Researcher: The target is the sulfur carrier protein ThiS from Micrococcales, possibly one domain of it: MMTETIRVNGDAIDARPEDTLLDLVVRLTGHALHHDGSRVDGGRLGVAVAVGGAVVPRSRWSAHQVAAGDEIEIVTAVQGG

The starting binder is a nanobody: EVQLLESGGGEVQPGGSLRLSCAASGFTGSVIQESWYRQAPGKQREWVSVIDDSGDTYYAESVKGRFTISRDNAKNTLYLQMSSLRAEDTAVYYCTSLYRYSSNLFNFRDYWGQGTLVTVKP

A model of the two together, with the target as the first chain:
């Protein structure tokens, strides 16, 4: 079984070559997501993702395959500003 | 076509404050997401802050608690309020917007401003 190592918030994580950012967010948050990155249960997700210092919009997560050596940031929304 | 124009940059002492503005013109669709990026000399451009279409805000760890992103929809203007500025905040700051082009429901476009320089004196 082939896996690749990526970094998420500084931690090394194994991922399959076919995994997308959508798959990663589902795995790490435990929320079921529609293809566009919205929660299936209709709640607010409150998560943003950046790869290599560039934000990937939620609507593009399902098309963004992870790659070995990716530096991924998963960021939660700021509460109460 | 959408054009983004940043303003508000300049020189400031450490601990100072600046407010950056990003005025959008030529708006024709729905805003999906707006962001600020910065690029320091000799470094890669990095994200600073994001506001999404639900109004949630996100910050890079290096600026969290010091910078505030906001939007004035009536003026079509994005802001970045910067406080407690440090020398490492010196950079050209860019605003970006992701728009859904109104003539095509699935056509998204990224737009970038030309940048405004912020210099925090050592």
């Amino acid at each position: 079984m082939m896996t690749e190592t990526i970094r998420v918030n500084g931690d090394a994580i194994d991922a399959r070559p076919e995994d997308t950012l959508l798959d990663l967010v589902v795995r790490l948050t435990g929320h079921a997501l529609h293809h566009d990155g919205s929660r299936v249960d209709g709640g607010r997700l409150g998560v943003a993702v950046a790869v290599g210092g560039a934000v990937v919009p939620r609507s593009r997560w399902s098309a963004h395959q992870v790659a070995a050596g990716d530096e991924i940031e998963i960021v939660t929304a700021v509460q109460g500003g | 076509e959408v054009q983004l124009l940043e303003s508000g940059g300049g020189e400031v002492q450490p601990g100072g404050s600046l407010r950056l503005s990003c005025a959008a013109s030529g708006f024709t669709g729905s805003v999906i997401q707006e962001s600020w990026y910065r690029q320091a000399p000799g470094k890669q451009r990095e994200w600073v802050s994001v506001i999404d279409d639900s109004g949630d805000t996100y910050y890079a760890e290096s600026v969290k608690g010091r910078f505030t992103i906001s939007r004035d929809n009536a003026k079509n203007t994005l802001y970045l309020q910067m406080s407690s500025l440090r020398a490492e905040d010196t950079a050209v700051y860019y605003c970006t917007s992701l728009y859904r082009y109104s003539s095509n429901l699935f056509n998204f476009r990224d737009y970038w401003g030309q940048g405004t320089l912020v210099t925090v004196k050592p």

How does it sit, numbering each chain sequentially rather than by an antibody scheme?

Modeller: All structures and effects on binding here are computational calls from a predicted interface, not measurements. In the binder's framework, Tyr37 and Trp47 meet the target around Gly53 to Val55. CDR2 runs beside target Val75 to Val78 and reaches Arg44, while CDR3 touches target Pro57 and Arg60. This design is our first reference.

Researcher: Binder Asp56 forms a salt bridge with target Arg44 and touches Ala77. What does Asp56Glu do?

Modeller: It is predicted to bind worse, and no reliable pose emerges. The charge is unchanged, so the extra methylene may put the carboxylate in a less useful place.

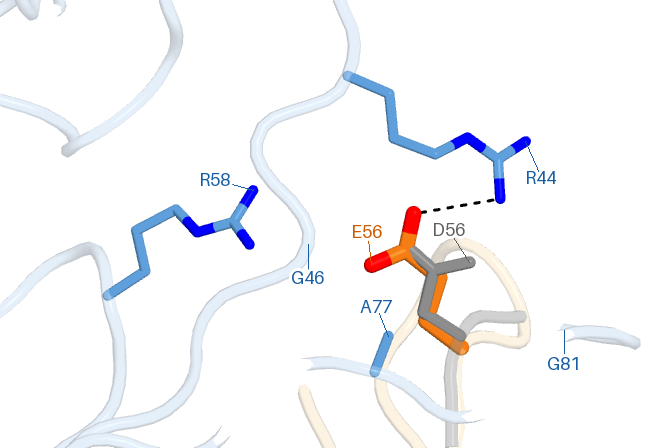
Asp56Glu, with the old side chain gray, the new one orange, and target residues including Arg44 and Ala77 blue. The close-ups each come from a single predicted structure, whose polar contacts are dashed; some don't hold up in repeat predictions, and the text doesn't count them.

Researcher: And Asp52Glu+Tyr59Phe+Asp110Glu?

Modeller: Binder Asp52 grazes target Arg58, Tyr59 rests on target Val78, and Asp110 pairs with target Arg60. The combination is predicted to destabilize the complex greatly, leaving its geometry uncertain. Each change looks conservative, and their effects cannot be separated.

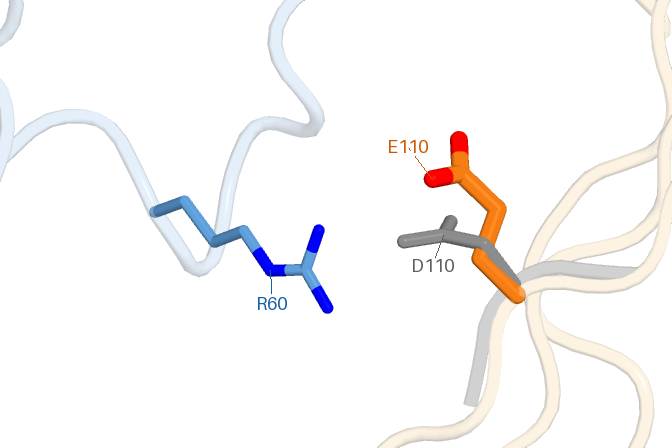
Asp110Glu laid onto the earlier pose, beside target Arg60.

Researcher: What about Val50Glu+Tyr58Arg?

Modeller: Binder Val50 touches target Val55, while Tyr58 lies across two target segments, Gly46 to Ala48 and Val75 to Ala77. This design is expected to be a much weaker binder, and it cannot be placed with confidence. Putting charges against largely nonpolar surface probably costs them their hydration with little in return.

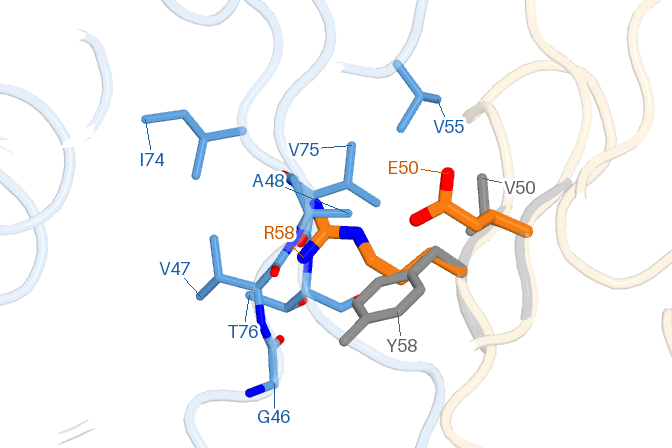
Val50Glu+Tyr58Arg on the earlier pose, near target Val47, Ala48, Val55 and Val75.

Researcher: Asp56Glu+Tyr58Arg+Asp110Ser changes that tyrosine and the partners of target Arg44 and Arg60. How does it fare?

Modeller: It comes out far behind in the prediction, without a dependable pose. Asp56Glu is already unfavorable alone, and losing the ring and an acid may add to the cost.

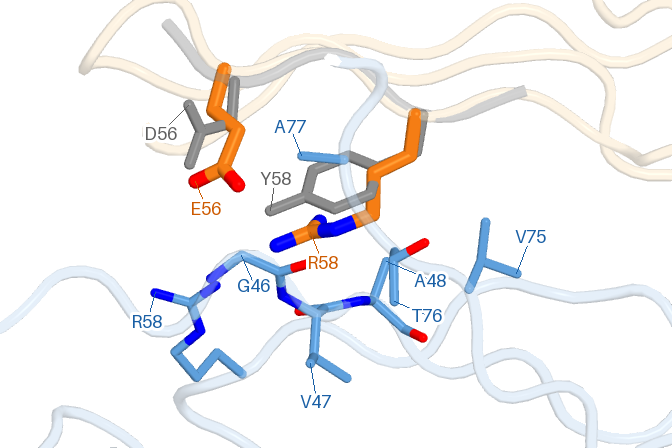
Asp56Glu and Tyr58Arg on the earlier pose, near target Val47, Arg58 and Ala77.

Researcher: What happens with Tyr59Ile, where the binder rests on target Val78?

Modeller: It is predicted to stabilize the complex and becomes the reference. Isoleucine keeps the contact with target Val78. A compact, branched hydrocarbon may fit that valine better than a long aromatic side chain does.

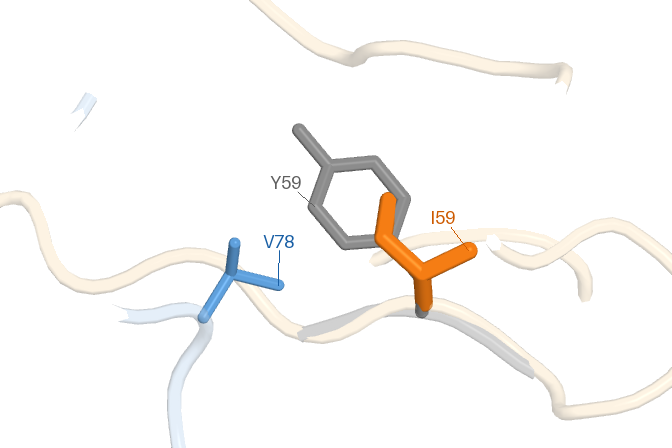
Tyr59Ile beside target Val78.

Researcher: And Thr57Leu+Phe108Leu on top of that?

Modeller: Binder Thr57 shares a backbone hydrogen bond with target Val78, and Phe108 only brushes target Ser59 and Arg60. The pair is predicted to be helpful, so both changes are kept. The leucines make the same contacts as before, which leaves the gain unexplained and credits neither alone.

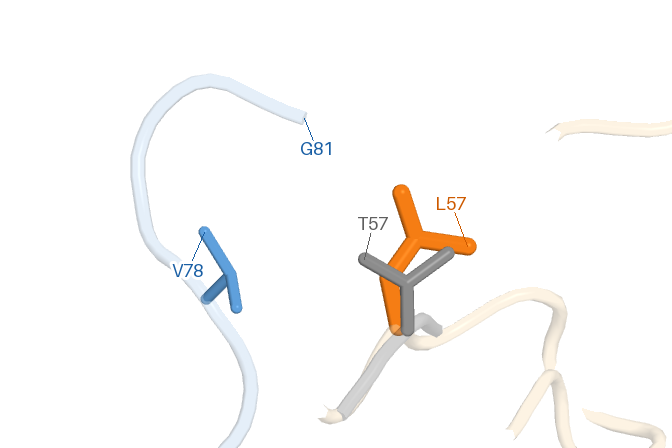
Thr57Leu with target Val78 and Gly81.

Researcher: How about Val50Leu+Tyr58Gln?

Modeller: Binder Val50 still touches target Val55. In this reference, binder Tyr58 supplements its packing with hydrogen bonds to target Arg58 and the Val47 backbone. The design is predicted to bind far worse, with no trustworthy placement. Glutamine can form hydrogen bonds but lacks a broad ring, a plausible cause, though the larger leucine may contribute.

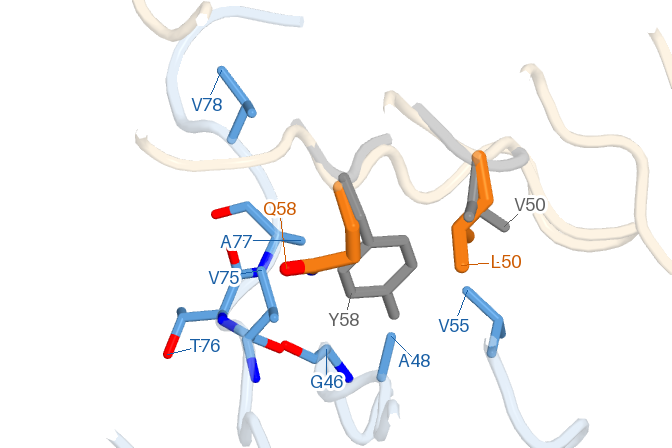
Val50Leu+Tyr58Gln on the earlier pose, near target Ala48, Val55 and Val75 to Val78.

Researcher: Tyr58Asn+Leu108Lys changes the same tyrosine and the leucine skimming target Ser59 and Arg60. What follows?

Modeller: It is predicted to be very harmful, and the pose is unresolved. Asparagine is probably too short and polar to cover the tyrosine's site. Lysine might also be repelled by target Arg60.

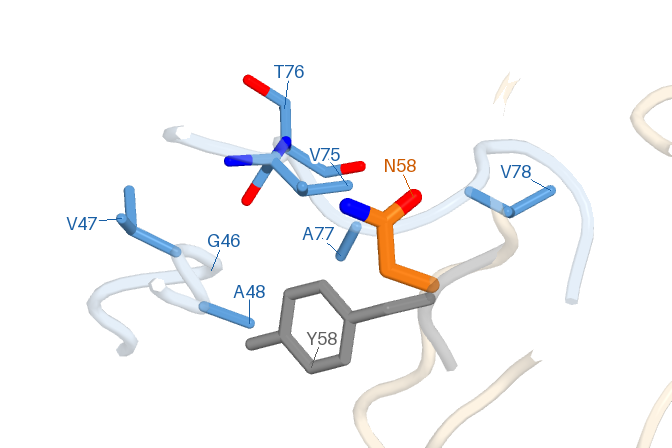
Tyr58Asn on the earlier pose, with target Gly46 to Ala48 and Val75 to Val78.

Researcher: Binder Ser54 has a backbone hydrogen bond to target Arg44. What does Ser54Asp do?

Modeller: It comes out ahead in the prediction and joins the reference. The aspartate forms a salt bridge with target Arg58. An added negative charge likely suits this patch, where the target presents Arg44 and Arg58 together.

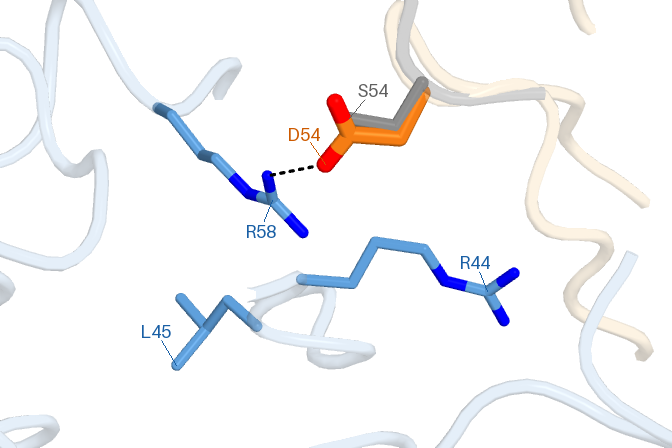
Ser54Asp with target Arg44, Leu45 and Arg58.

Researcher: What about Gln33Leu+Leu105Pro?

Modeller: Binder Gln33, in CDR1, lies against target Pro57, while Leu105, in CDR3, has no lasting target contact. This is expected to be a stronger binder, and both changes carry forward.

Leu33 keeps the contact with target Pro57, and Pro105 makes a backbone hydrogen bond to target Ser59. Binder Phe106 now meets target His35 and Ser59, and binder Leu108 reaches target Pro57, although binder Asp110 loses its salt bridge. Leucine may suit the target's nonpolar ring, and proline may steady CDR3 in a useful shape, but neither effect is isolated.

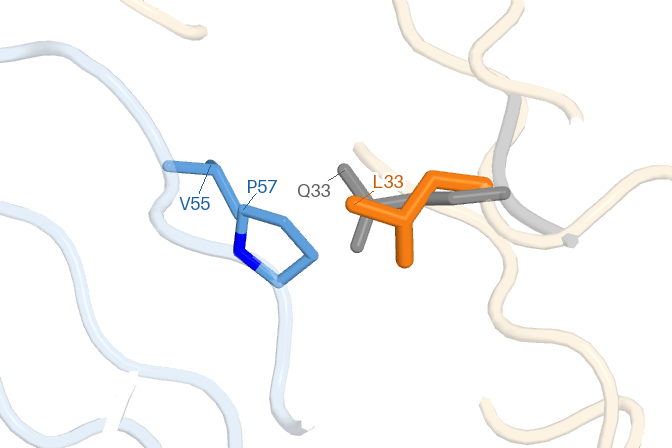
Gln33Leu with target Val55 and Pro57.

Researcher: Tyr58His+Phe106Leu changes the ring spanning the two target segments and the ring against target His35 and Ser59. How does that go?

Modeller: It is predicted to destabilize the complex severely. Binder His58 touches target Val47, Ala48 and Ala77 and hydrogen bonds to the Val75 backbone, but it covers less surface and lacks the tyrosine's hydrogen bonds. Binder Leu106 merely grazes target Ser59 and Arg60. Thinner packing at either site could be responsible.

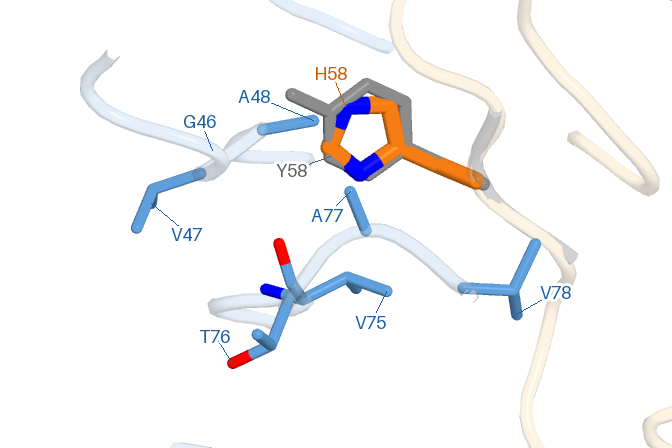
Tyr58His with target Val47, Ala48, Val75 and Ala77.

Researcher: And Asp56His, at the binder's salt bridge to target Arg44?

Modeller: It is predicted to be harmful. Histidine lies against target Arg44, Gly46 and Ala77 without the salt bridge. Binder Tyr58 also loses its hydrogen bond to target Arg58, and Phe106 its contact with target Ser59. Together with the glutamate result, this suggests that both aspartate's charge and its short reach matter.

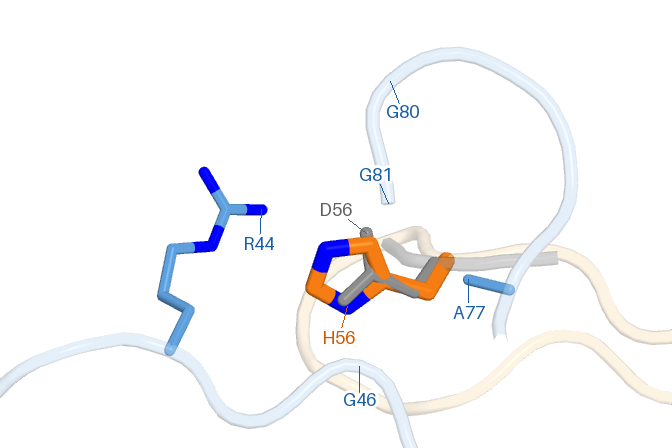
Asp56His with target Arg44, Gly46 and Ala77.

Researcher: Binder Gly55 is just within reach of target Arg44. What does Gly55Ser do?

Modeller: It is predicted to be harmless but no better, so the reference keeps glycine. Serine has the same glancing contact, apparently fitting without finding a useful partner.

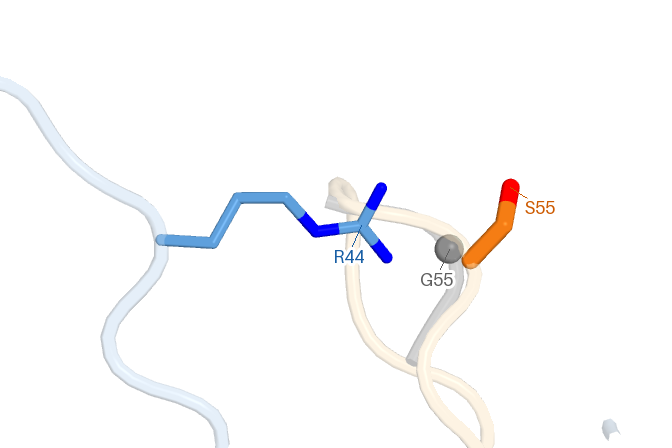
Gly55Ser beside target Arg44.

Researcher: How about Leu98Val+Arg100Glu+Tyr101Ile?

Modeller: Of these binder CDR3 residues, only Leu98 has a steady contact, with target Pro57. The design is predicted to bind better and becomes the reference. Val98 keeps that contact, and the other two still have no steady partner. Elsewhere, binder Pro105 gains contact with target Asp36, and Asp110 regains its salt bridge with target Arg60. The loop may settle differently, though no single change can claim the benefit.

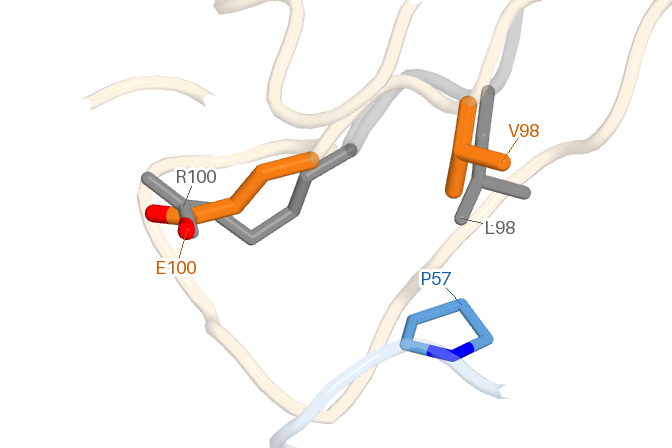
Leu98Val and Arg100Glu with target Pro57.

Researcher: Binder Leu108 now rests against target Pro57 and Arg60. What about Leu108Thr?

Modeller: It comes out about level in the prediction, and leucine stays. Threonine hydrogen bonds to target Arg60, which may compensate for the lost packing.

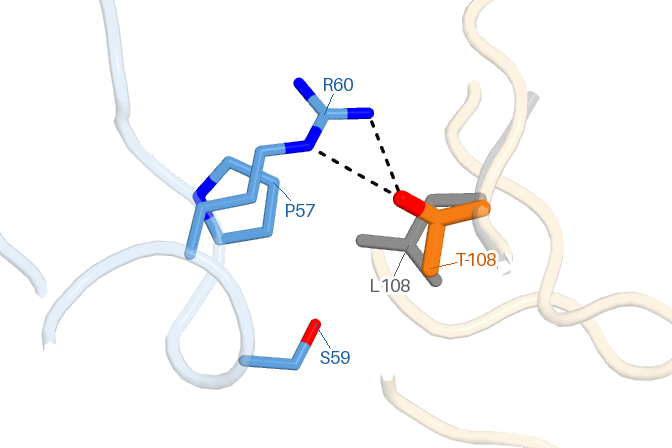
Leu108Thr with target Pro57, Ser59 and Arg60.

Researcher: Leu33Gly+Tyr58Val changes a leucine against target Pro57 and the tyrosine across target Val47 and Val75. What is the call?

Modeller: This is expected to be a far weaker binder, with no clear pose. Glycine removes a side chain altogether, and valine, though hydrophobic, probably cannot replace the tyrosine's reach or hydroxyl.

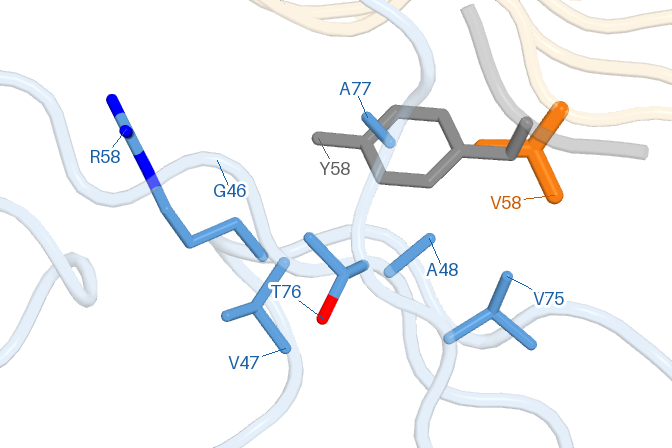
Tyr58Val with target Val47, Ala48, Arg58 and Val75.

Researcher: And Pro105Leu+Phe106Trp?

Modeller: Binder Pro105 touches target Asp36 and has its backbone bond to Ser59, while Phe106 lies against target His35, Asp36 and Ser59. The pair comes out behind in the prediction. Neither new residue holds a steady contact. The loop may lose the shape that proline favors, or tryptophan may be too bulky.

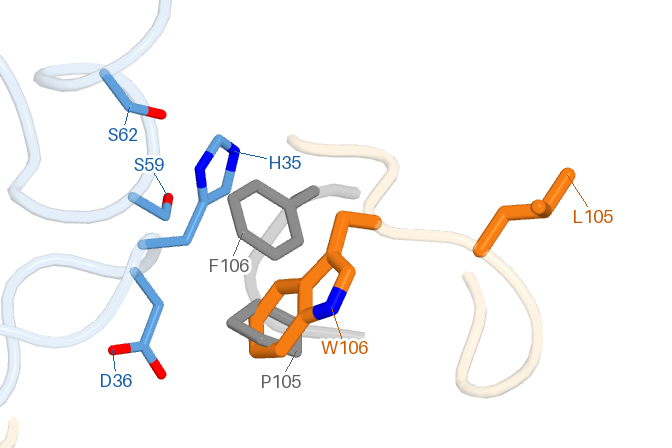
Pro105Leu+Phe106Trp with target His35, Asp36, Ser59 and Ser62.

Researcher: What does Tyr58Arg do alone, given the tyrosine's packing and its hydrogen bonds to target Val47 and Arg58?

Modeller: It is predicted to bind far worse, and no convincing pose remains. Here the loss belongs to one change. A flexible, charged side chain probably covers this surface poorly, and it brings positive charge near target Arg58.

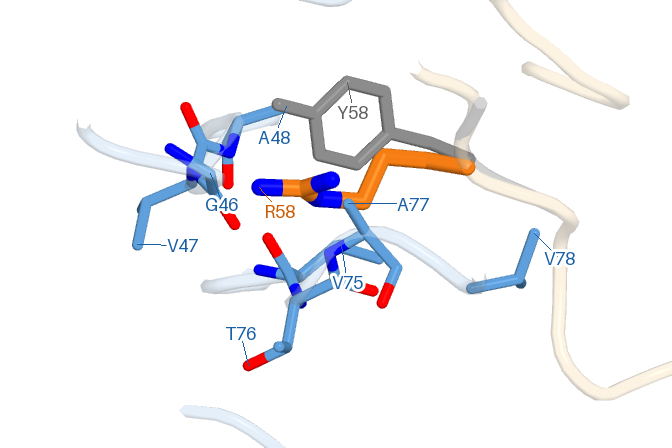
Tyr58Arg on the earlier pose, with target Gly46 to Ala48 and Val75 to Val78.

Researcher: Which design is best overall?

Modeller: The one carrying Gln33Leu+Ser54Asp+Thr57Leu+Tyr59Ile+Leu98Val+Arg100Glu+Tyr101Ile+Leu105Pro+Phe108Leu. It is predicted to bind far better than the start, with a confidently modelled interface.

Its sequence is: EVQLLESGGGEVQPGGSLRLSCAASGFTGSVILESWYRQAPGKQREWVSVIDDDGDLYIAESVKGRFTISRDNAKNTLYLQMSSLRAEDTAVYYCTSVYEISSNPFNLRDYWGQGTLVTVKP

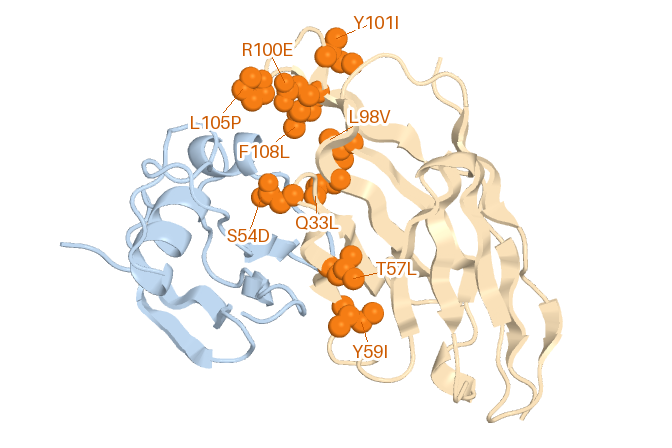
The whole final complex, with the target pale blue, the binder pale orange, and side chains that differ from the start as orange spheres.

Researcher: So what does this target want from a binder?

Modeller: The predictions favor tyrosine at binder position 58, spanning the target segments around Val47 and Val75 and supplying hydrogen bonds. Every design replacing it falls far behind, although only arginine is examined alone. They also favor short acidic side chains facing the target's arginines: binder Asp52 and Asp54 at Arg58, Asp56 at Arg44, and Asp110 at Arg60.

Aliphatic side chains appear to suit the nonpolar spots, with binder Ile59 on target Val78, Leu57 pairing backbones with that same valine, and Leu33, Val98 and Leu108 around target Pro57. Binder Pro105 and Phe106 together extend the interface to target His35, Asp36 and Ser59. The binder's framework Tyr37 and Trp47 provide packing and hydrogen bonds, but are never varied.

The predictions tolerate serine at binder position 55 and threonine at 108. They argue against replacing Tyr58, lengthening or neutralizing Asp56, or swapping the Pro105 and Phe106 pair for larger residues. Even conservative changes deserve caution when several are made at the interface at once.